Substitutions in a minibinder against ribosomal RNA large subunit methyltransferase H

The binder covered a largely helical surface of ribosomal RNA large subunit methyltransferase H from Oscillospiraceae, where small hydrophobic side chains lay among charged ones. All structures and binding outcomes described here were computed, and none was tested by experiment.

Target sequence: MLSIELWCVGGLKESYWKAACTEYSKRLGAWANVTVHELREQPLPKDVSPLQIEMSLRAEGVRLLAALPKDACVTALCVEGREMDSGALAQTLDRRMTGGQSRFCYVIGGSHGLSAEVKARADEKFSLSRMTMPHMLARVFLLEQLYRAISILHGANYHK

Starting binder sequence (92 residues): MSQDEEIKELVGKEKPIDLDGKTRLIPAGDYDEDEKILYAAVKTKENIAESEVEKEAKKLLKKLGFDADVKAKAIFLPAWNRYQLVIMAKIN

Predicted complex (target, then binder):
């Protein structure tokens, strides 16, 4: 059974983000077991130092590293990652599944991104866009793109 | 001061916590108050066994006043071709 897990630092504050994520998770659920894991984001003061940011990211990272399954394909969402169109994403998933992988974890950082260690753990690094977006929108966007990619693999007429 | 508050102070420090003179807990840990789980990175010689780290971390935590069940994991970091050692300590 295909398993898709989102590992998110930070929660969804607004009902419209929650509703959107629920809807796209439901659609993806036709093809996969979808799970969302939310880790709390460490609060940081406005005039936070680079050191305090780094320490916060390392703390988030340790918890993520400890929790992520060792046998999963881990994809980190980060700006330096590879950009892909829907067809390329579908092909990437197809190659991994044909190679015997069925557990896919997507990691979405909070306001300051992901630790270097979490990125180093990742089997893949994806950039959803060169444009900056909040993690709530990134979550919704990812779910939509995963649904579209899997629909392509099953020959569904969604992509048109 | 509650046990949860004491643990939070422990993980808020910037200094490494020495396990055995050769092994250090890196203080950028995180504490899950709801599950009573302390997460910490460990810096050590590469050939130390996970079971030895679990034993030493349990001893250190007990010395600090905390009874814990410790699991250690060596997590392979493909991009760096090396392992990162982390612990999960369930505080009783």
């Amino acid at each position: 059974m295909l398993s898709i897990e989102l590992w998110c630092v930070g929660g969804l504050k607004e009902s419209y983000w929650k509703a959107a994520c629920t809807e796209y998770s439901k659609r993806l659920g036709a093809w996969a077991n979808v799970t969302v894991h939310e880790l709390r984001e460490q609060p940081l003061p406005k005039d936070v130092s680079p050191l305090q940011i780094e320490m916060s990211l390392r703390a988030e990272g340790v918890r993520l590293l400890a929790a992520l399954p060792k046998d999963a394909c881990v994809t980190a969402l980060c700006v330096e990652g590879r950009e892909m169109d829907s067809g390329a994403l579908a092909q990437t998933l197809d190659r991994r599944m044909t190679g015997g992988q069925s557990r896919f974890c997507y990691v979405i950082g909070g306001s300051h991104g992901l630790s270097a260690e979490v990125k180093a753990r990742a089997d893949e690094k994806f950039s959803l866009s060169r444009m900056t977006m909040p993690h709530m929108l990134a979550r919704v966007f990812l779910l939509e793109q995963l649904y579209r990619a899997i629909s392509i693999l099953h020959g569904a007429n969604y992509h048109k | 001061m509650s046990q949860d508050e004491e643990i939070k102070e422990l993980v808020g420090k910037e200094k490494p916590i020495d396990l055995d003179g050769k092994t250090r807990l890196i203080p950028a840990g995180d504490y899950d108050e709801d599950e009573k789980i302390l997460y910490a990175a460990v810096k050590t010689k590469e050939n130390i066994a996970e079971s030895e780290v679990e034993k030493e971390a349990k001893k250190l935590l007990k010395k600090l006043g905390f009874d814990a069940d410790v699991k250690a994991k060596a997590i392979f970091l493909p991009a760096w071709n090396r392992y990162q050692l982390v612990i999960m300590a369930k505080i009783n």

One target helix presented Val62, Leu65 and Ala66 alongside Arg58 and Arg63, and another presented Ala116, Glu117, Ala120 and Arg121. The binder laid its β-strands and a loop across both. Each mutant was made from the running best, initially the starting design, and compared with it.

The double mutant Ala40Leu/Ala41Ser, in the binder's third strand, was predicted to bind more weakly than the running best. Both positions only grazed target Val62, before and after. Elsewhere, binder Lys43 gained a salt bridge to target Glu117, but Asp32 lost its salt bridge to target Arg63 and Tyr31 its backbone hydrogen bond to target Arg40. The effect may have been indirect and could not be assigned to either substitution. Both were dropped.

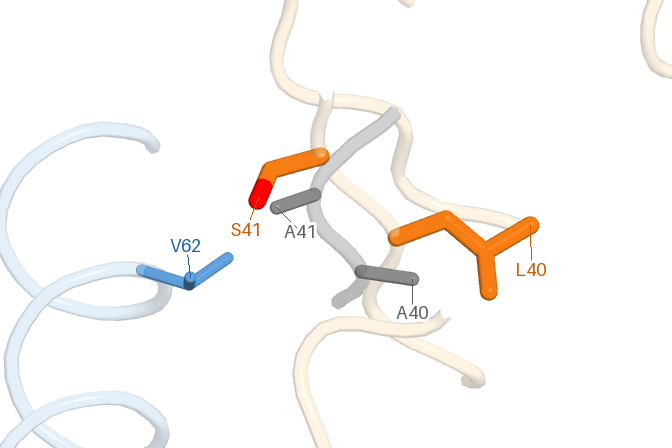
Ala40Leu and Ala41Ser near Val62, with old side chains in gray, new ones in orange and target residues in blue. Dashes in these pictures mark polar contacts in a single prediction; the discussion ignores those that don't recur across predictions.

Versus the running best, the loop mutant Ala79Glu was computed to be about as good a binder. Glutamate preserved the alanine's packing against target Ala120 and the hydrogen bond between their backbones, and added a salt bridge to target Lys125. That pair may have been too exposed to water to contribute much. Alanine was retained.

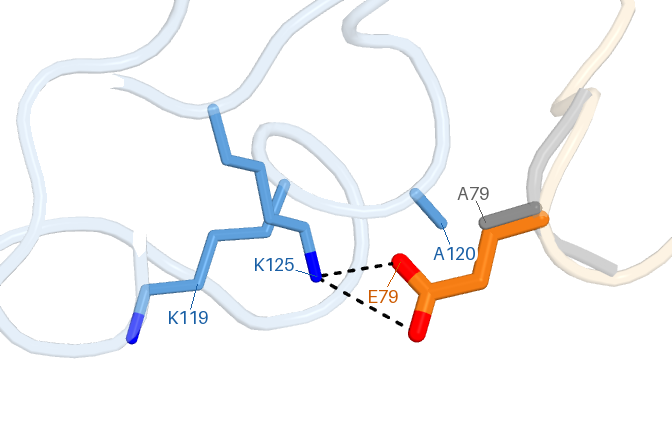
Ala79Glu with target Lys119, Ala120 and Lys125.

Ala79Ile, at the same position, left predicted affinity far lower. The mutant could not be placed reliably on the target, so its contacts were unknown. Because glutamate had been tolerated, size alone was an unlikely cause. Isoleucine branches next to the backbone and may have hindered the close main-chain approach to target Ala120. It was discarded.

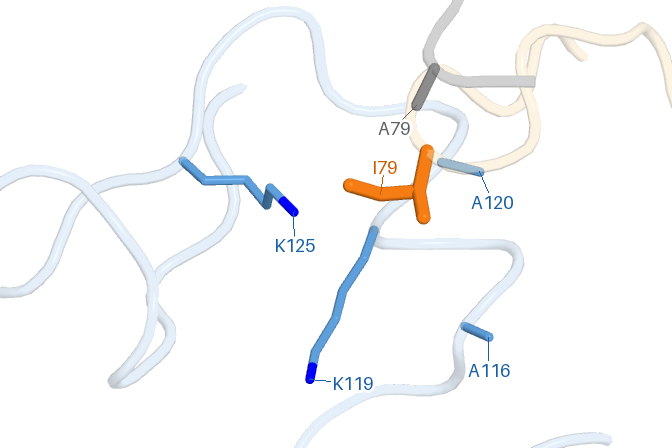
Ala79Ile laid onto the earlier design's pose, with target Ala116, Lys119, Ala120 and Lys125.

The neighboring loop mutant Pro78Leu was expected to show much weaker binding than the running best. Proline had rested against target Arg121, whereas the leucine mutant yielded no dependable bound structure. A larger nonpolar side chain may have suited this charged edge of the site poorly, although no contacts were available to confirm this. Proline stayed.

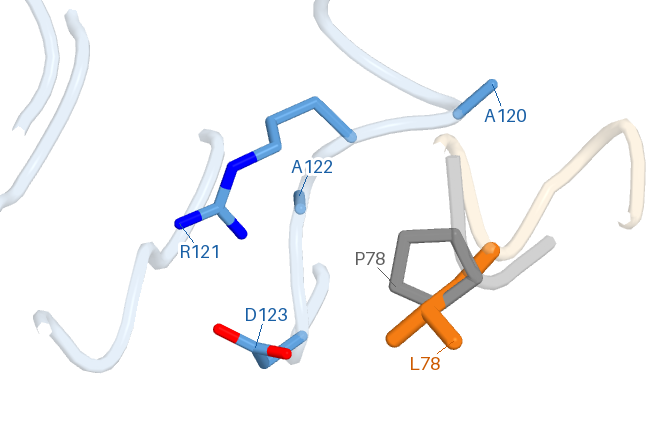
Pro78Leu laid onto the earlier design's pose, with target Ala120, Arg121, Ala122 and Asp123.

Against the running best, Ala28Arg in the second strand was modelled as the weaker binder. Alanine had packed against target Arg58, and the substitution put a second positive charge close to that residue. Repulsion plausibly outweighed gains elsewhere, which included a hydrogen bond from binder Lys73 to the backbone of target Leu68. The arginine was not kept.

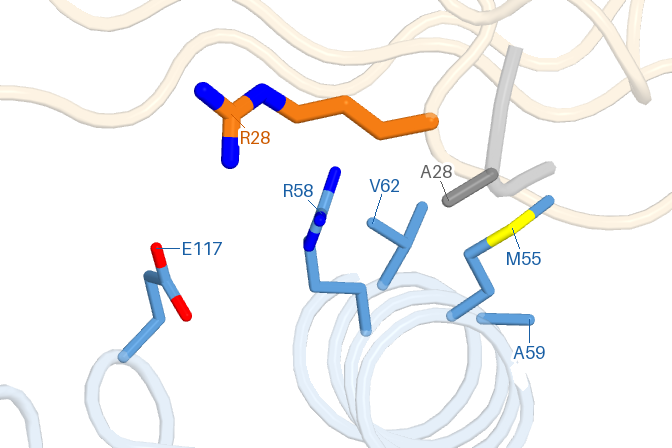
Ala28Arg with target Met55, Arg58, Ala59, Val62 and Glu117.

Together, Ile75Val and Val86Ile, in the fourth and fifth strands, raised predicted affinity. Position 75 shifted its contact from target Leu65 to Arg121, while position 86 exchanged target Val62 for Leu65 and stayed on Ala66. Binder Tyr39 and Ala41 now lay against Val62, and Lys43 paired with target Glu117, although Tyr31 lost its hydrogen bond to Arg40. Moving a methylene group's worth of bulk between strands may have seated the sheet better on the hydrophobic patch, but neither substitution was tried alone. This mutant became the running best.

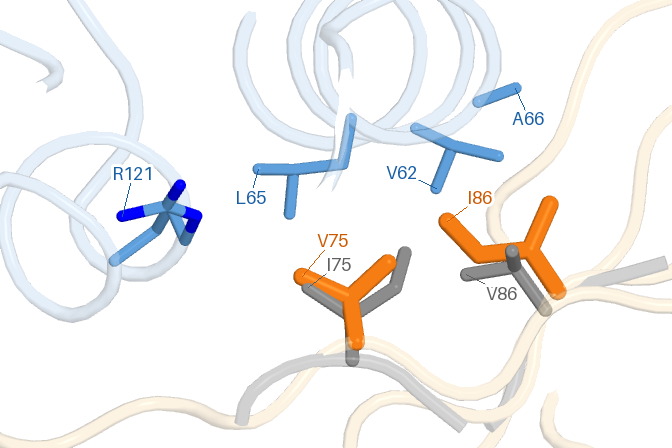
Ile75Val and Val86Ile with target Val62, Leu65, Ala66 and Arg121.

Leu77Pro, in the fourth strand, was predicted to bind far more weakly than the running best. Leucine had lain against target Ala120 and Arg121, and no trustworthy arrangement of the complex emerged with proline. Proline has a short reach, lacks an amide hydrogen and fits poorly in β-strands, so both packing and strand geometry may have suffered. It was rejected.

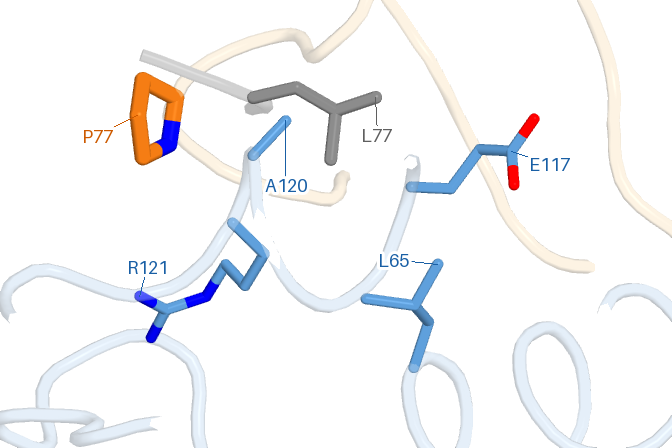
Leu77Pro with target Leu65, Glu117, Ala120 and Arg121.

Compared with the running best, Pro78Lys was computed to bind about equally well. In place of proline's contact with target Arg121, lysine formed a salt bridge to target Asp123 and a backbone hydrogen bond to Ala120, but came near the like charge of target Arg96. The salt bridge from binder Lys43 to Glu117 was also lost, so gains and losses may have cancelled. Proline was thus not indispensable, and a polar residue appeared to suit this edge better than leucine had, though the two were tried in different backgrounds. Lysine was not carried forward.

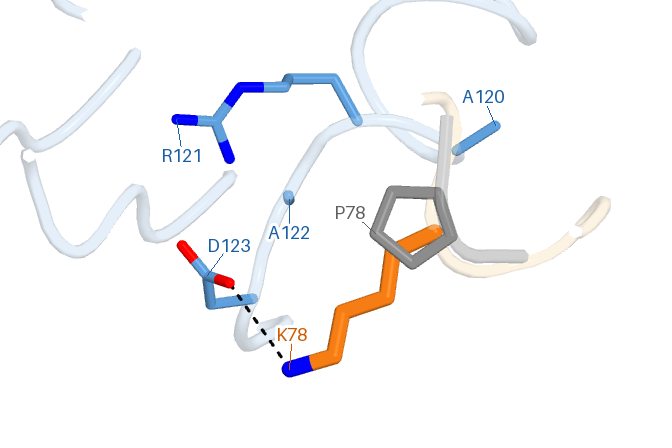
Pro78Lys with target Ala120, Arg121, Ala122 and Asp123.

Leu77Phe lowered the modelled affinity for the target. The ring kept leucine's contacts with target Ala120 and Arg121 and also reached Leu65 and Glu117. However, binder Ala41 left target Val62, Lys43 lost its salt bridge to Glu117, and Ala74 lost a backbone hydrogen bond to target Lys70. The bulkier side chain may have made its extra contacts by displacing the surrounding sheet. Leucine remained.

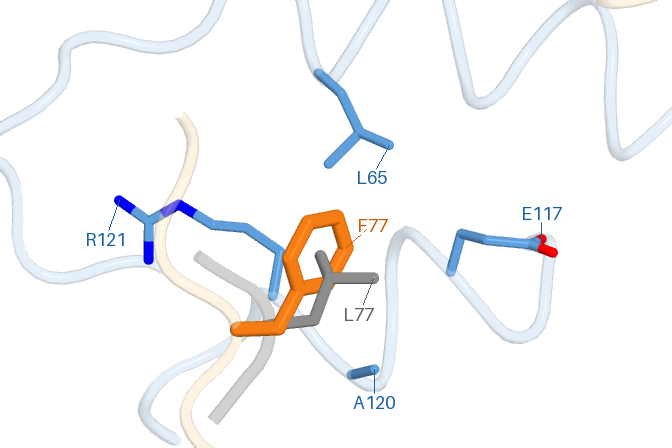
Leu77Phe with target Leu65, Glu117, Ala120 and Arg121.

The second-strand mutant Pro27Glu was expected to show stronger binding than the running best. Proline had made no consistent contact with the target, whereas glutamate formed a salt bridge to target Arg58, with only the contact between binder Ala41 and target Val62 lost. Charge complementarity was a likely cause, consistent with the opposite result for an arginine at position 28, and removing proline may also have eased the strand. Glu27 was adopted into the running best.

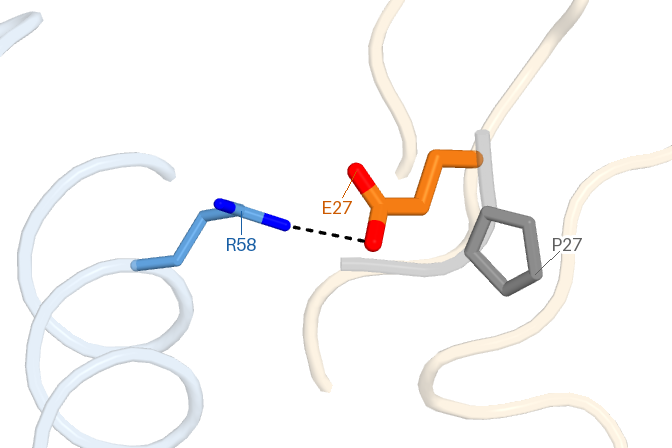
Pro27Glu with target Arg58.

Versus this running best, Gly29Ala in the same strand was the stronger binder in the prediction. Glycine had scarcely reached target Ala59 and Val62, but the added methyl group packed against Val62. Binder Asp30 also regained a hydrogen bond to target Gln42, and Lys43 settled against Glu117. Alanine probably filled a small gap and may have stiffened the strand. It was carried forward.

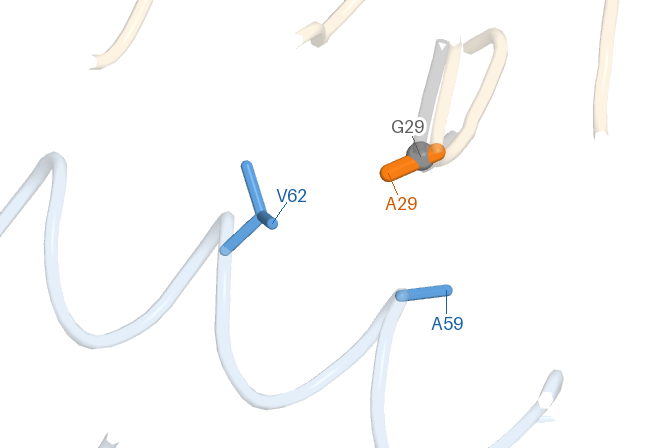
Gly29Ala with target Ala59 and Val62.

Phe76Trp, in the fourth strand, left predicted affinity about where it was. Both aromatic residues made only glancing contact with target Arg121, so the larger ring apparently had no further surface to engage. Phenylalanine was kept.

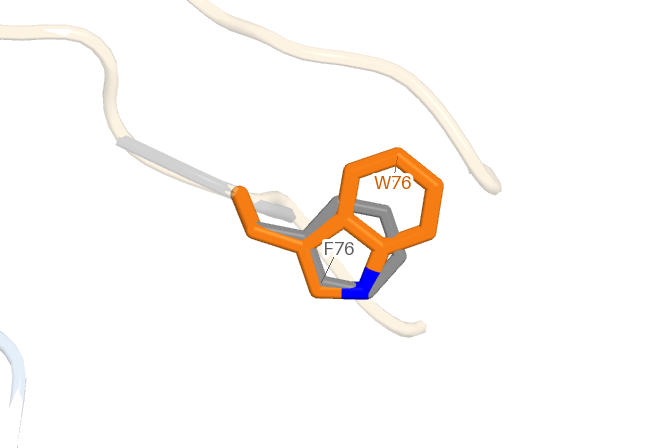
Phe76Trp, with no target residue close enough to be drawn.

Tyr39Phe, in the third strand, was modelled to bind on par with the running best. Phenylalanine lay against target Val62 and Arg63 as tyrosine had, suggesting that the hydroxyl contributed little. Packing of binder Lys43 against Glu117 and of Ile86 against Val62 was lost without evident cost. The running best was unchanged.

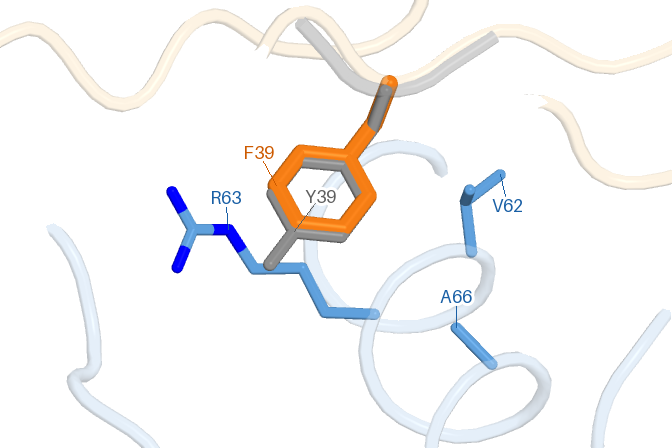
Tyr39Phe with target Val62, Arg63 and Ala66.

Relative to the running best, Tyr39His was likewise computed to be an equally good binder. The smaller, more polar imidazole maintained the contacts with target Val62 and Arg63. A flat ring, common to all three residues, seemed sufficient here, and tyrosine was retained.

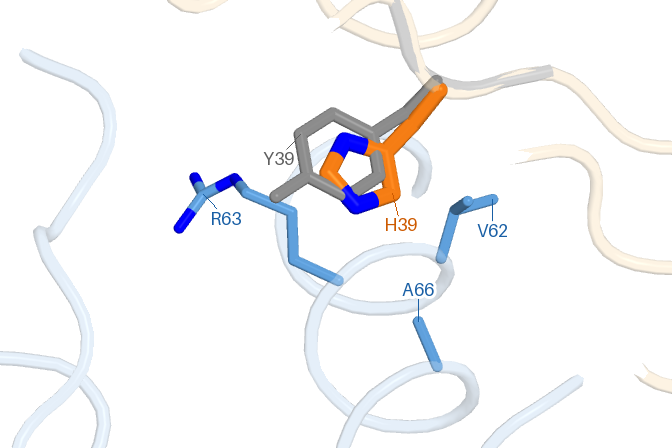
Tyr39His with target Val62, Arg63 and Ala66.

Asp30Glu, in the second strand, made little difference to predicted affinity. Both acids touched target Ala59 and formed a salt bridge to Arg63. The longer glutamate also packed against Arg63 and paired with target Arg40, but gave up the hydrogen bond to Gln42, and binder Ile86 lost contact with Val62. The exchange appeared roughly even, and aspartate stayed.

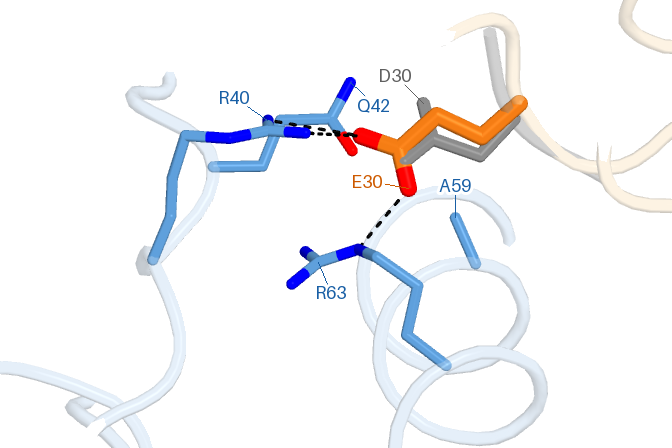
Asp30Glu with target Arg40, Gln42, Ala59 and Arg63.

The best design overall carried Pro27Glu, Gly29Ala, Ile75Val and Val86Ile. Its interface was modelled with confidence, and it was predicted to bind far better than the starting design.

Final binder sequence: MSQDEEIKELVGKEKPIDLDGKTRLIEAADYDEDEKILYAAVKTKENIAESEVEKEAKKLLKKLGFDADVKAKAVFLPAWNRYQLIIMAKIN

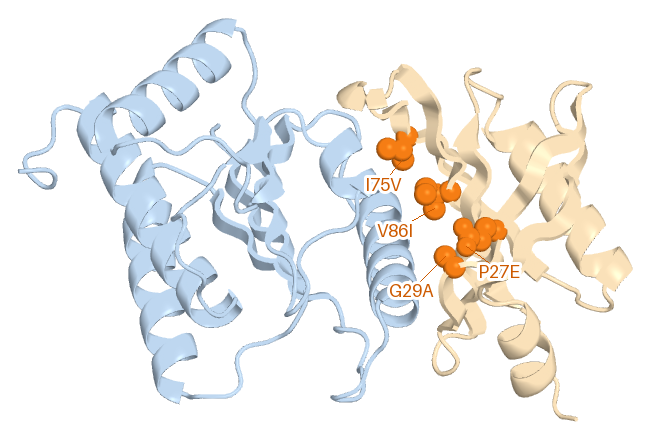
The final complex, with the target in pale blue, the binder in pale orange and side chains that differ from the start as orange spheres.

The predictions favored closely fitted nonpolar side chains over target Val62, Leu65 and Ala66, supplied by binder Ala29, Ile86, Met88 and a ring at position 39, where tyrosine, phenylalanine and histidine served alike. On the other target helix, they favored leucine at binder position 77 against Ala120 and Arg121, with Val75, introduced together with Ile86, also on Arg121. The adjoining loop hydrogen-bonded to the backbone of Ala120, with Trp80 lying alongside, and accepted proline or lysine at 78 and alanine or glutamate at 79.

Around this center, the favored design complemented the target's charges: binder Glu27 met Arg58, acids at 30 and 32 met Arg63, Lys43 met Glu117, and Glu50 met Lys70, while Lys73 hydrogen-bonded to the target backbone. Of these pairings, only those at 27 and 30 were probed directly. The predictions argued against a positive charge at binder position 28, proline or phenylalanine at 77, leucine at 78, isoleucine at 79, and the combination of Leu40 and Ser41. Added contacts tended to bring no predicted gain when they came at the expense of existing ones.